Side-chain swaps in a minibinder against TeaD

The target is TeaD, a bacterial TRAP-T-associated universal stress protein.

Target sequence: MRRVLVAFDGSEPSKKALEKVIKFSQKNSSIFVLYVIDEGEIKWPSRIDISLIWSGNIDELEKNMLEIHKEYANRILKQAESIAKKNKRKVKTICEIGFPPDKIVEVAERLKCDLIAVGSTSRLAFEFILGSVAQKVVLKSKIPVLVVKQS

Starting binder sequence: QVLVFDDPDVDILSLPVKDENGEWVKVNAFLDFDKPPRVLGPDSPTFRAAYEKAKEVLGAEVIDSVPVRFRLAN

A model of the two together, with the target as the first chain:
């Protein structure tokens, strides 16, 4: 039996990773599709005093930003469901909050996955600033990792 | 030693396996799904363990149907 976690962000590399897993998975395999909301995009760093520019409740501001990101995550995960449906496969979609490489490995371990699948590239801005999620997942994971080519 | 095929158009399967000393190492399997099967790289206990792990993960039919090269990760 195979339990596979696919890291999915709606990019073409992540779509190719999902399609590859669907193509090679056995009919009785469990396919989990994970979107990670990057908490660095919603949290206000504690060492920055936002009271200099914001008079409202910081906790409420972060809650509103989270709901926006959750709505986006839902749209992305529906794309994954559409891909699976076109290939007559079922997937289980998951949304988590955290740092994507850490959360991908953590969720795969929690779900007892025997494979993690990622695309070979991330978005250009993300790669420029933070490097590749795929590289960090490969470095951190004790679970086999399939890095699916772009082409 | 492992023969390296430097082709950016291959998938990479990262495989945690135990080496001859019982230490965890990572072996990269480079999978060319666009080419017919061929045997690459020297036979070693570590690469044989990686081959068996790859078959467990992706299935023997998949692994034995494509060219696979093994290389220790740095």
């Amino acid at each position: 039996m195979r339990r596979v976690l696919v890291a999915f962000d709606g990019s073409e590399p992540s779509k190719k990773a999902l399609e590859k897993v669907i193509k090679f998975s056995q009919k009785n395999s469990s396919i989990f599709v994970l979107y990670v909301i990057d908490e660095g995009e919603i949290k206000w760093p504690s060492r920055i005093d936002i009271s200099l520019i914001w008079s409202g409740n910081i906790d409420e501001l972060e809650k509103n930003m989270l709901e926006i990101h959750k709505e986006y995550a839902n749209r992305i995960l529906k794309q994954a469901e559409s891909i699976a449906k076109k290939n007559k496969r079922k997937v289980k979609t998951i949304c988590e909050i955290g740092f994507p490489p850490d959360k991908i490995v953590e969720v795969a371990e929690r779900l007892k996955c025997d494979l993690i699948a990622v695309g070979s590239t991330s978005r250009l801005a993300f790669e420029f600033i933070l490097g590749s999620v795929a590289q960090k997942v490969v470095l951190k994971s004790k679970i086999p990792v399939l890095v699916v080519k772009q082409s | 030693q492992v023969l390296v095929f430097d082709d950016p158009d291959v998938d990479i399967l990262s495989l945690p396996v135990k080496d001859e000393n019982g230490e965890w190492v990572k072996v990269n399997a480079f999978l060319d799904f666009d080419k017919p099967p061929r045997v690459l790289g020297p036979d070693s206990p570590t690469f044989r363990a990686a081959y068996e792990k790859a078959k467990e993960v992706l299935g023997a039919e998949v692994i034995d149907s494509v060219p696979v090269r093994f290389r220790l990760a740095n």

All structures and binding effects here are computed estimates that only experiments could confirm.

When F33W and E56R are introduced, the predicted complex is weaker. The binder's loop residue 33 rests against target Phe24 as either ring, and its helical residue 56 has no lasting contact. The neighboring Asp34 loses its salt bridge to target Lys149, which may explain the decline. The starting design remains the incumbent, the best so far.

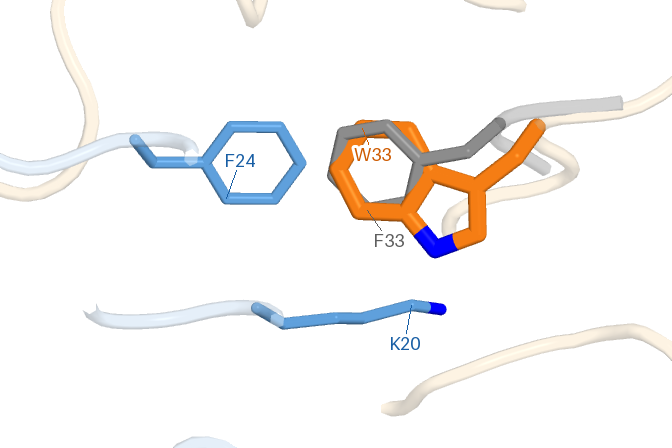
F33W near target Lys20 and Phe24, with the old side chain gray, the new one orange and target residues blue. These views use one predicted model apiece and draw its polar contacts as dashes; the description keeps to bonds found in a majority of the models.

Were the binder to take on I12L and S14V, predicted binding would improve. Both sit in its first strand and keep their backbone hydrogen bonds to target Val147 and Val145. Leu12 adds packing against Val147, while Val14 meets target Val138 with a nonpolar side chain in place of a hydroxyl. Either could suit this hydrophobic surface, and the pair becomes part of the incumbent.

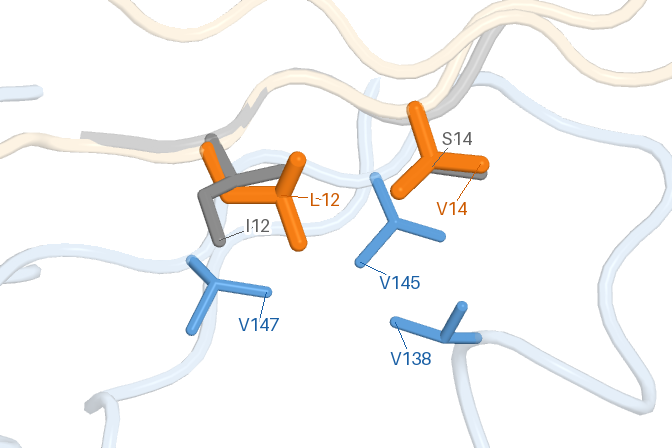
I12L and S14V beside target Val138, Val145 and Val147.

For modelled binding, D9N with K53A is inconsequential. The binder's loop residue 9 gives up a backbone hydrogen bond to target Lys149 and only grazes Lys149 and Ser151. Its helical residue 53 loses a faint touch on target Pro144, while its Phe33 gains contact with target Lys20. These small changes may cancel, and the incumbent stays.

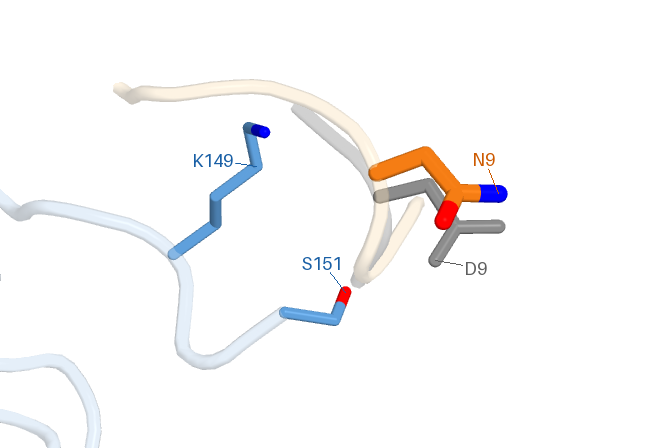
D9N with target Lys149 and Ser151.

With K26R and L58M, the computed complex is weaker. In the binder's second strand, Lys26 hydrogen-bonds to the backbone of target Val138, Leu139 and Ser141. Arginine lies against Leu139 but misses Ser141, perhaps because its broad tip fits less neatly. Helical Met58 gains packing on target Met1 and Leu146, while binder Asp11 loses packing on target Lys20. Neither swap is kept.

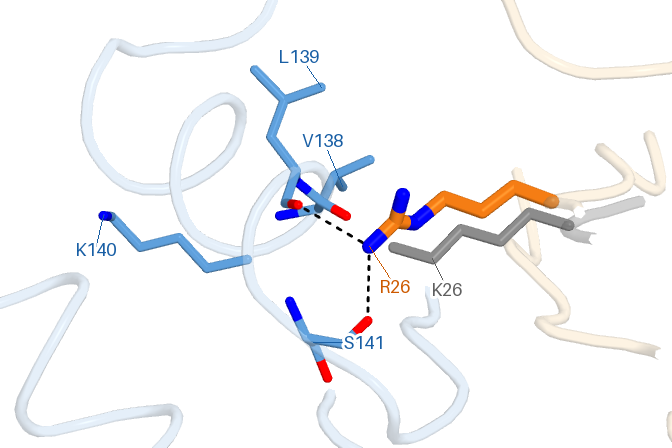
K26R beside target Val138, Leu139, Lys140 and Ser141.

Were the binder to adopt F47L, a large loss of binding would be expected. Neither side chain at this first-helix position holds a contact with the target, yet binder Phe5 loses target Ser120 and binder Val62 loses target Phe24. The ring may support the binder's own fold, so the effect would be indirect. Phe47 stays.

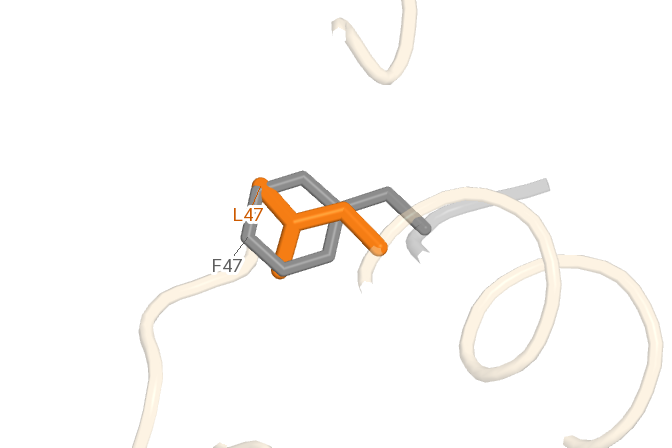
F47L, with no target residue near enough to draw.

For predicted binding, F33V with L58Q is very harmful. The candidate has no reliable placement on the target, so its contacts cannot be read. It removes the ring that met target Phe24 and puts a polar group near target Met1 and Leu115. Either could cost hydrophobic contact, and both are discarded.

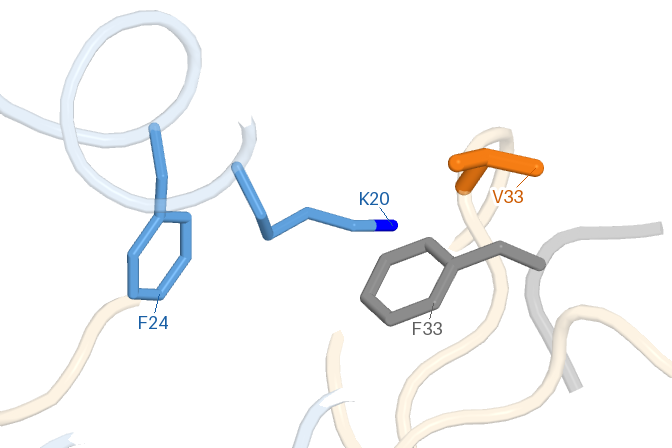
F33V with target Lys20 and Phe24.

When L3I is introduced, the modelled complex is about as tight as before. This binder loop residue keeps target Val138 and trades its packing and backbone hydrogen bond with Gln135 for packing on Leu130. The exchange appears even, and the incumbent stands.

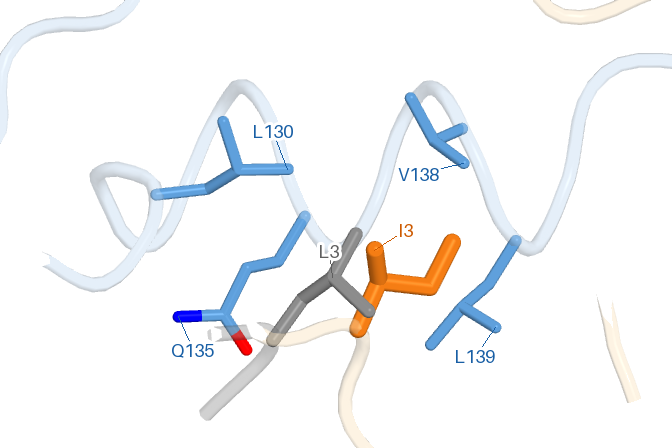
L3I among target Leu130, Gln135, Val138 and Leu139.

Were the binder to take on P8V and D11N, predicted binding would fall sharply. No dependable pose emerges. In the incumbent, first-strand Asp11 forms a salt bridge with target Lys20, which neutral asparagine cannot do. Pro8 only brushes target Lys149 but may stiffen its loop, so either swap could be responsible. Both are dropped.

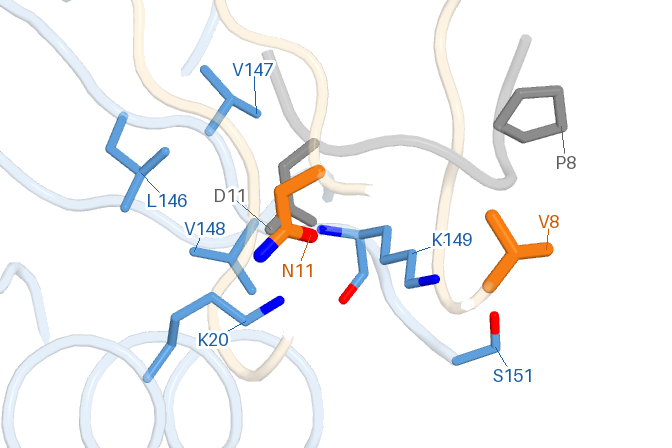
P8V and D11N laid onto the incumbent's pose, with target Lys20, Val148 and Lys149.

For computed binding, V14T with L31F is severely harmful. This candidate also lacks a trustworthy pose. Threonine returns a hydroxyl to the position facing target Val138, while phenylalanine enlarges a second-strand residue that only skimmed target Leu146. Unwelcome polarity and crowding are both plausible, and the incumbent is unchanged.

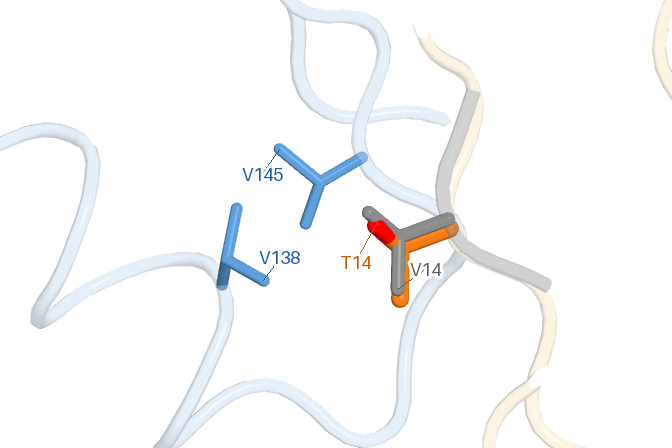
V14T beside target Val138 and Val145.

When P67S is introduced, the predicted complex is tighter. Position 67, in the binder's fourth strand, has no persistent target contact either way, and binder Asp11 even loses packing on target Lys20. The contacts do not explain the gain, though serine's backbone NH may suit a strand better than proline's ring. This candidate becomes the incumbent.

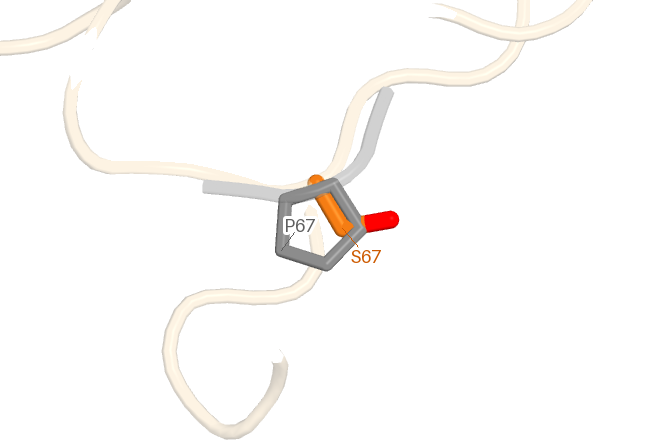
P67S, with no target residue within drawing range.

Were the binder to acquire L15P and D34V, a large loss of binding would be predicted. The candidate cannot be placed with confidence. Leu15 lay against target Pro144, and proline there could distort the binder's first strand. Valine also removes a loop charge that by now only grazes target Lys149. Neither is carried forward.

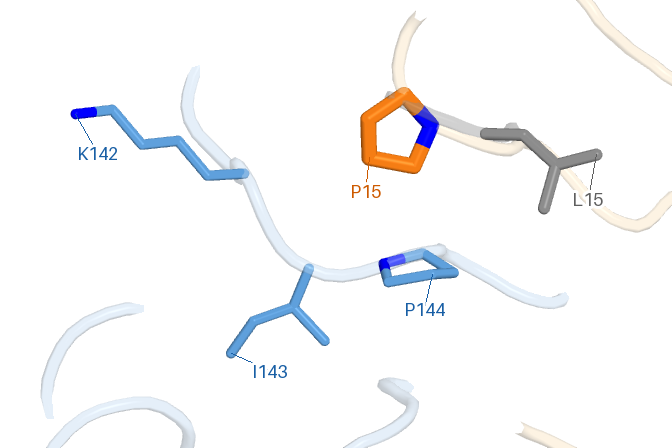
L15P next to target Lys142, Ile143 and Pro144.

For modelled binding, L3M makes little difference. The incumbent's Leu3 now only brushes target Leu130 and Gln135, and methionine settles against Gln135. Together with the isoleucine result, this suggests a position tolerant of similar hydrophobic side chains. Leucine stays.

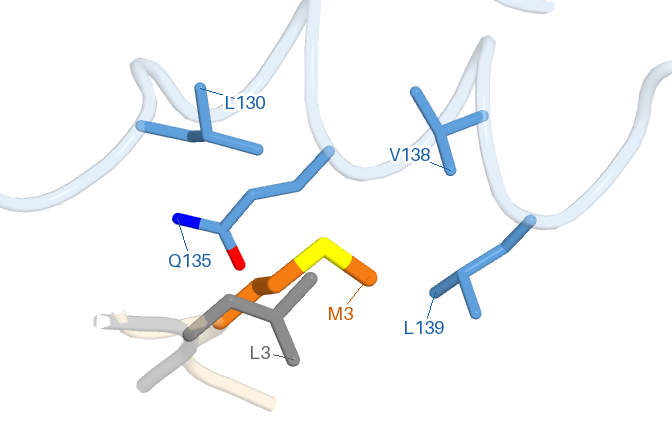
L3M with target Leu130, Gln135, Val138 and Leu139.

With V4D and P42L, the computed complex is tighter. Val4 lightly touched target Phe128, but neither new loop residue holds a target contact. The adjacent binder Phe5 gains packing on target Lys149, so a rearranged loop may be the cause, though neither swap can be credited alone. Both enter the incumbent.

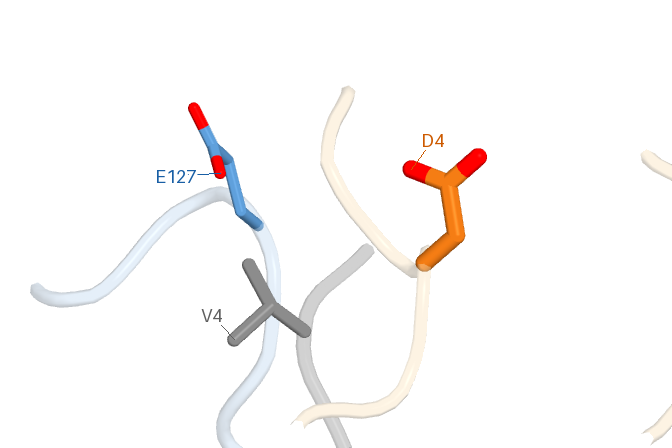
V4D near target Glu127, with the old binder laid onto the new pose.

Were the binder to take on D11S and L13V, expected binding would drop steeply. Short, uncharged Ser11 loses the salt bridge to target Lys20, the hydrogen bond to the Lys149 backbone and the packing on Lys20 and Val148. Val13, in the same strand, still meets target Leu146. The contacts point toward position 11, though the swaps are not separated. The incumbent stays.

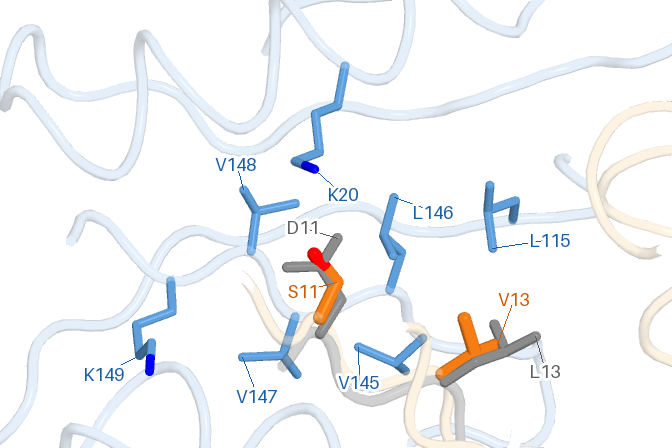
D11S and L13V with target Lys20, Leu146, Val148 and Lys149.

For predicted binding, D11E with L15F is very harmful. Glu11 retains aspartate's contacts, including the salt bridge, and Phe15 still meets target Pro144. Binder Leu58 gains target Met1, but binder Pro16 comes away from target Ile143 and Pro144. The bulky ring may displace its neighbor, or the longer acid may shift the strand. Both are set aside.

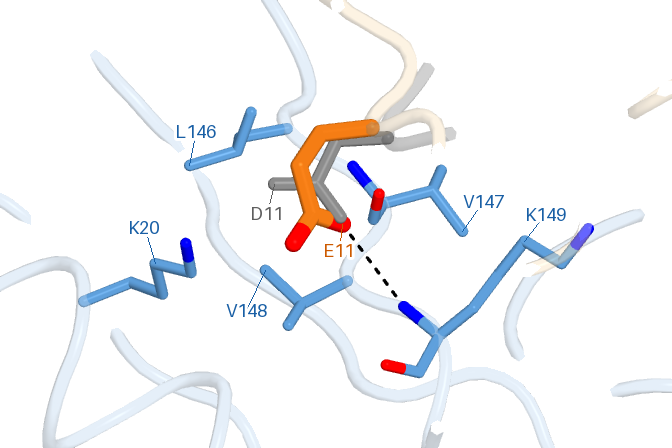
D11E with target Lys20, Val148 and Lys149.

When V10L and L58V are introduced, the modelled complex is much weaker. The loop residue 10 and helical residue 58 touch the target only lightly before and after, yet the binder shifts. Its Leu12 gains target Phe128 and its Phe33 gains target Lys20 and Leu146, while its Phe5 loses target Lys149. Added contacts apparently do not compensate for the altered fit, and the incumbent holds.

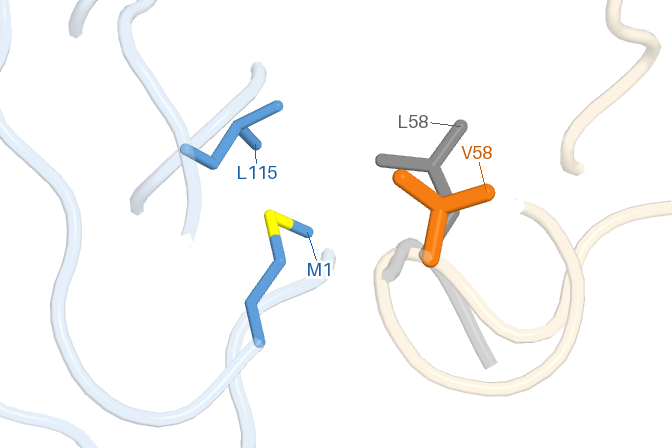
L58V beside target Met1 and Leu115.

The best design overall carries V4D, I12L, S14V, P42L and P67S. Its predicted binding is far better than that of the starting design, and its modelled interface is confident.

Final binder sequence: QVLDFDDPDVDLLVLPVKDENGEWVKVNAFLDFDKPPRVLGLDSPTFRAAYEKAKEVLGAEVIDSVSVRFRLAN

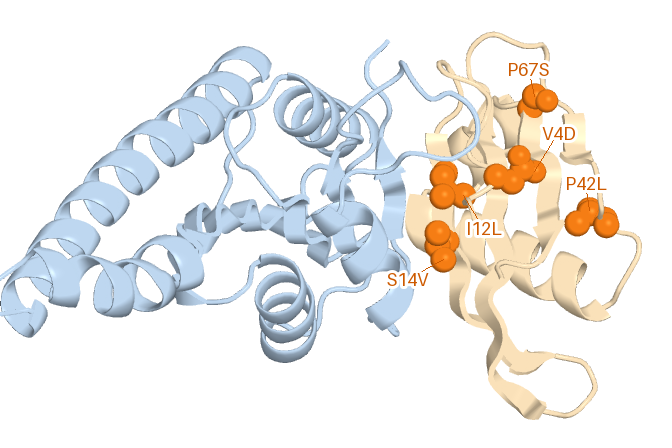
The whole final complex, with the target pale blue, the binder pale orange and the changed side chains as orange spheres.

The predictions favor a binder strand that pairs through its backbone with target Val145 and Val147 and presents nonpolar side chains: Leu12 to target Val147, Leu13 to Leu146, Val14 to Val138, Leu15 to Pro144, and Pro16 to Lys142, Ile143 and Pro144. Around that strand, they favor a short acid at binder position 11 for target Lys20 and a lysine at 26 for the backbone of target Val138, Leu139 and Ser141. Hydrophobic support comes from binder Phe33 and Val62 on target Phe24, Val57 on Leu115 and Pro144, and Phe5 on Val147 and Lys149.

The predictions disfavor shrinking binder Phe47 to leucine, although it has no lasting target contact. They also argue against replacing Asp11, Leu15, Phe33 or Leu58 with the residues tried, with the caution that each of those swaps came with a partner. Position 3 accepts similar hydrophobic residues, and the favored swaps at 4, 42 and 67 suggest that positions without direct contact also deserve attention.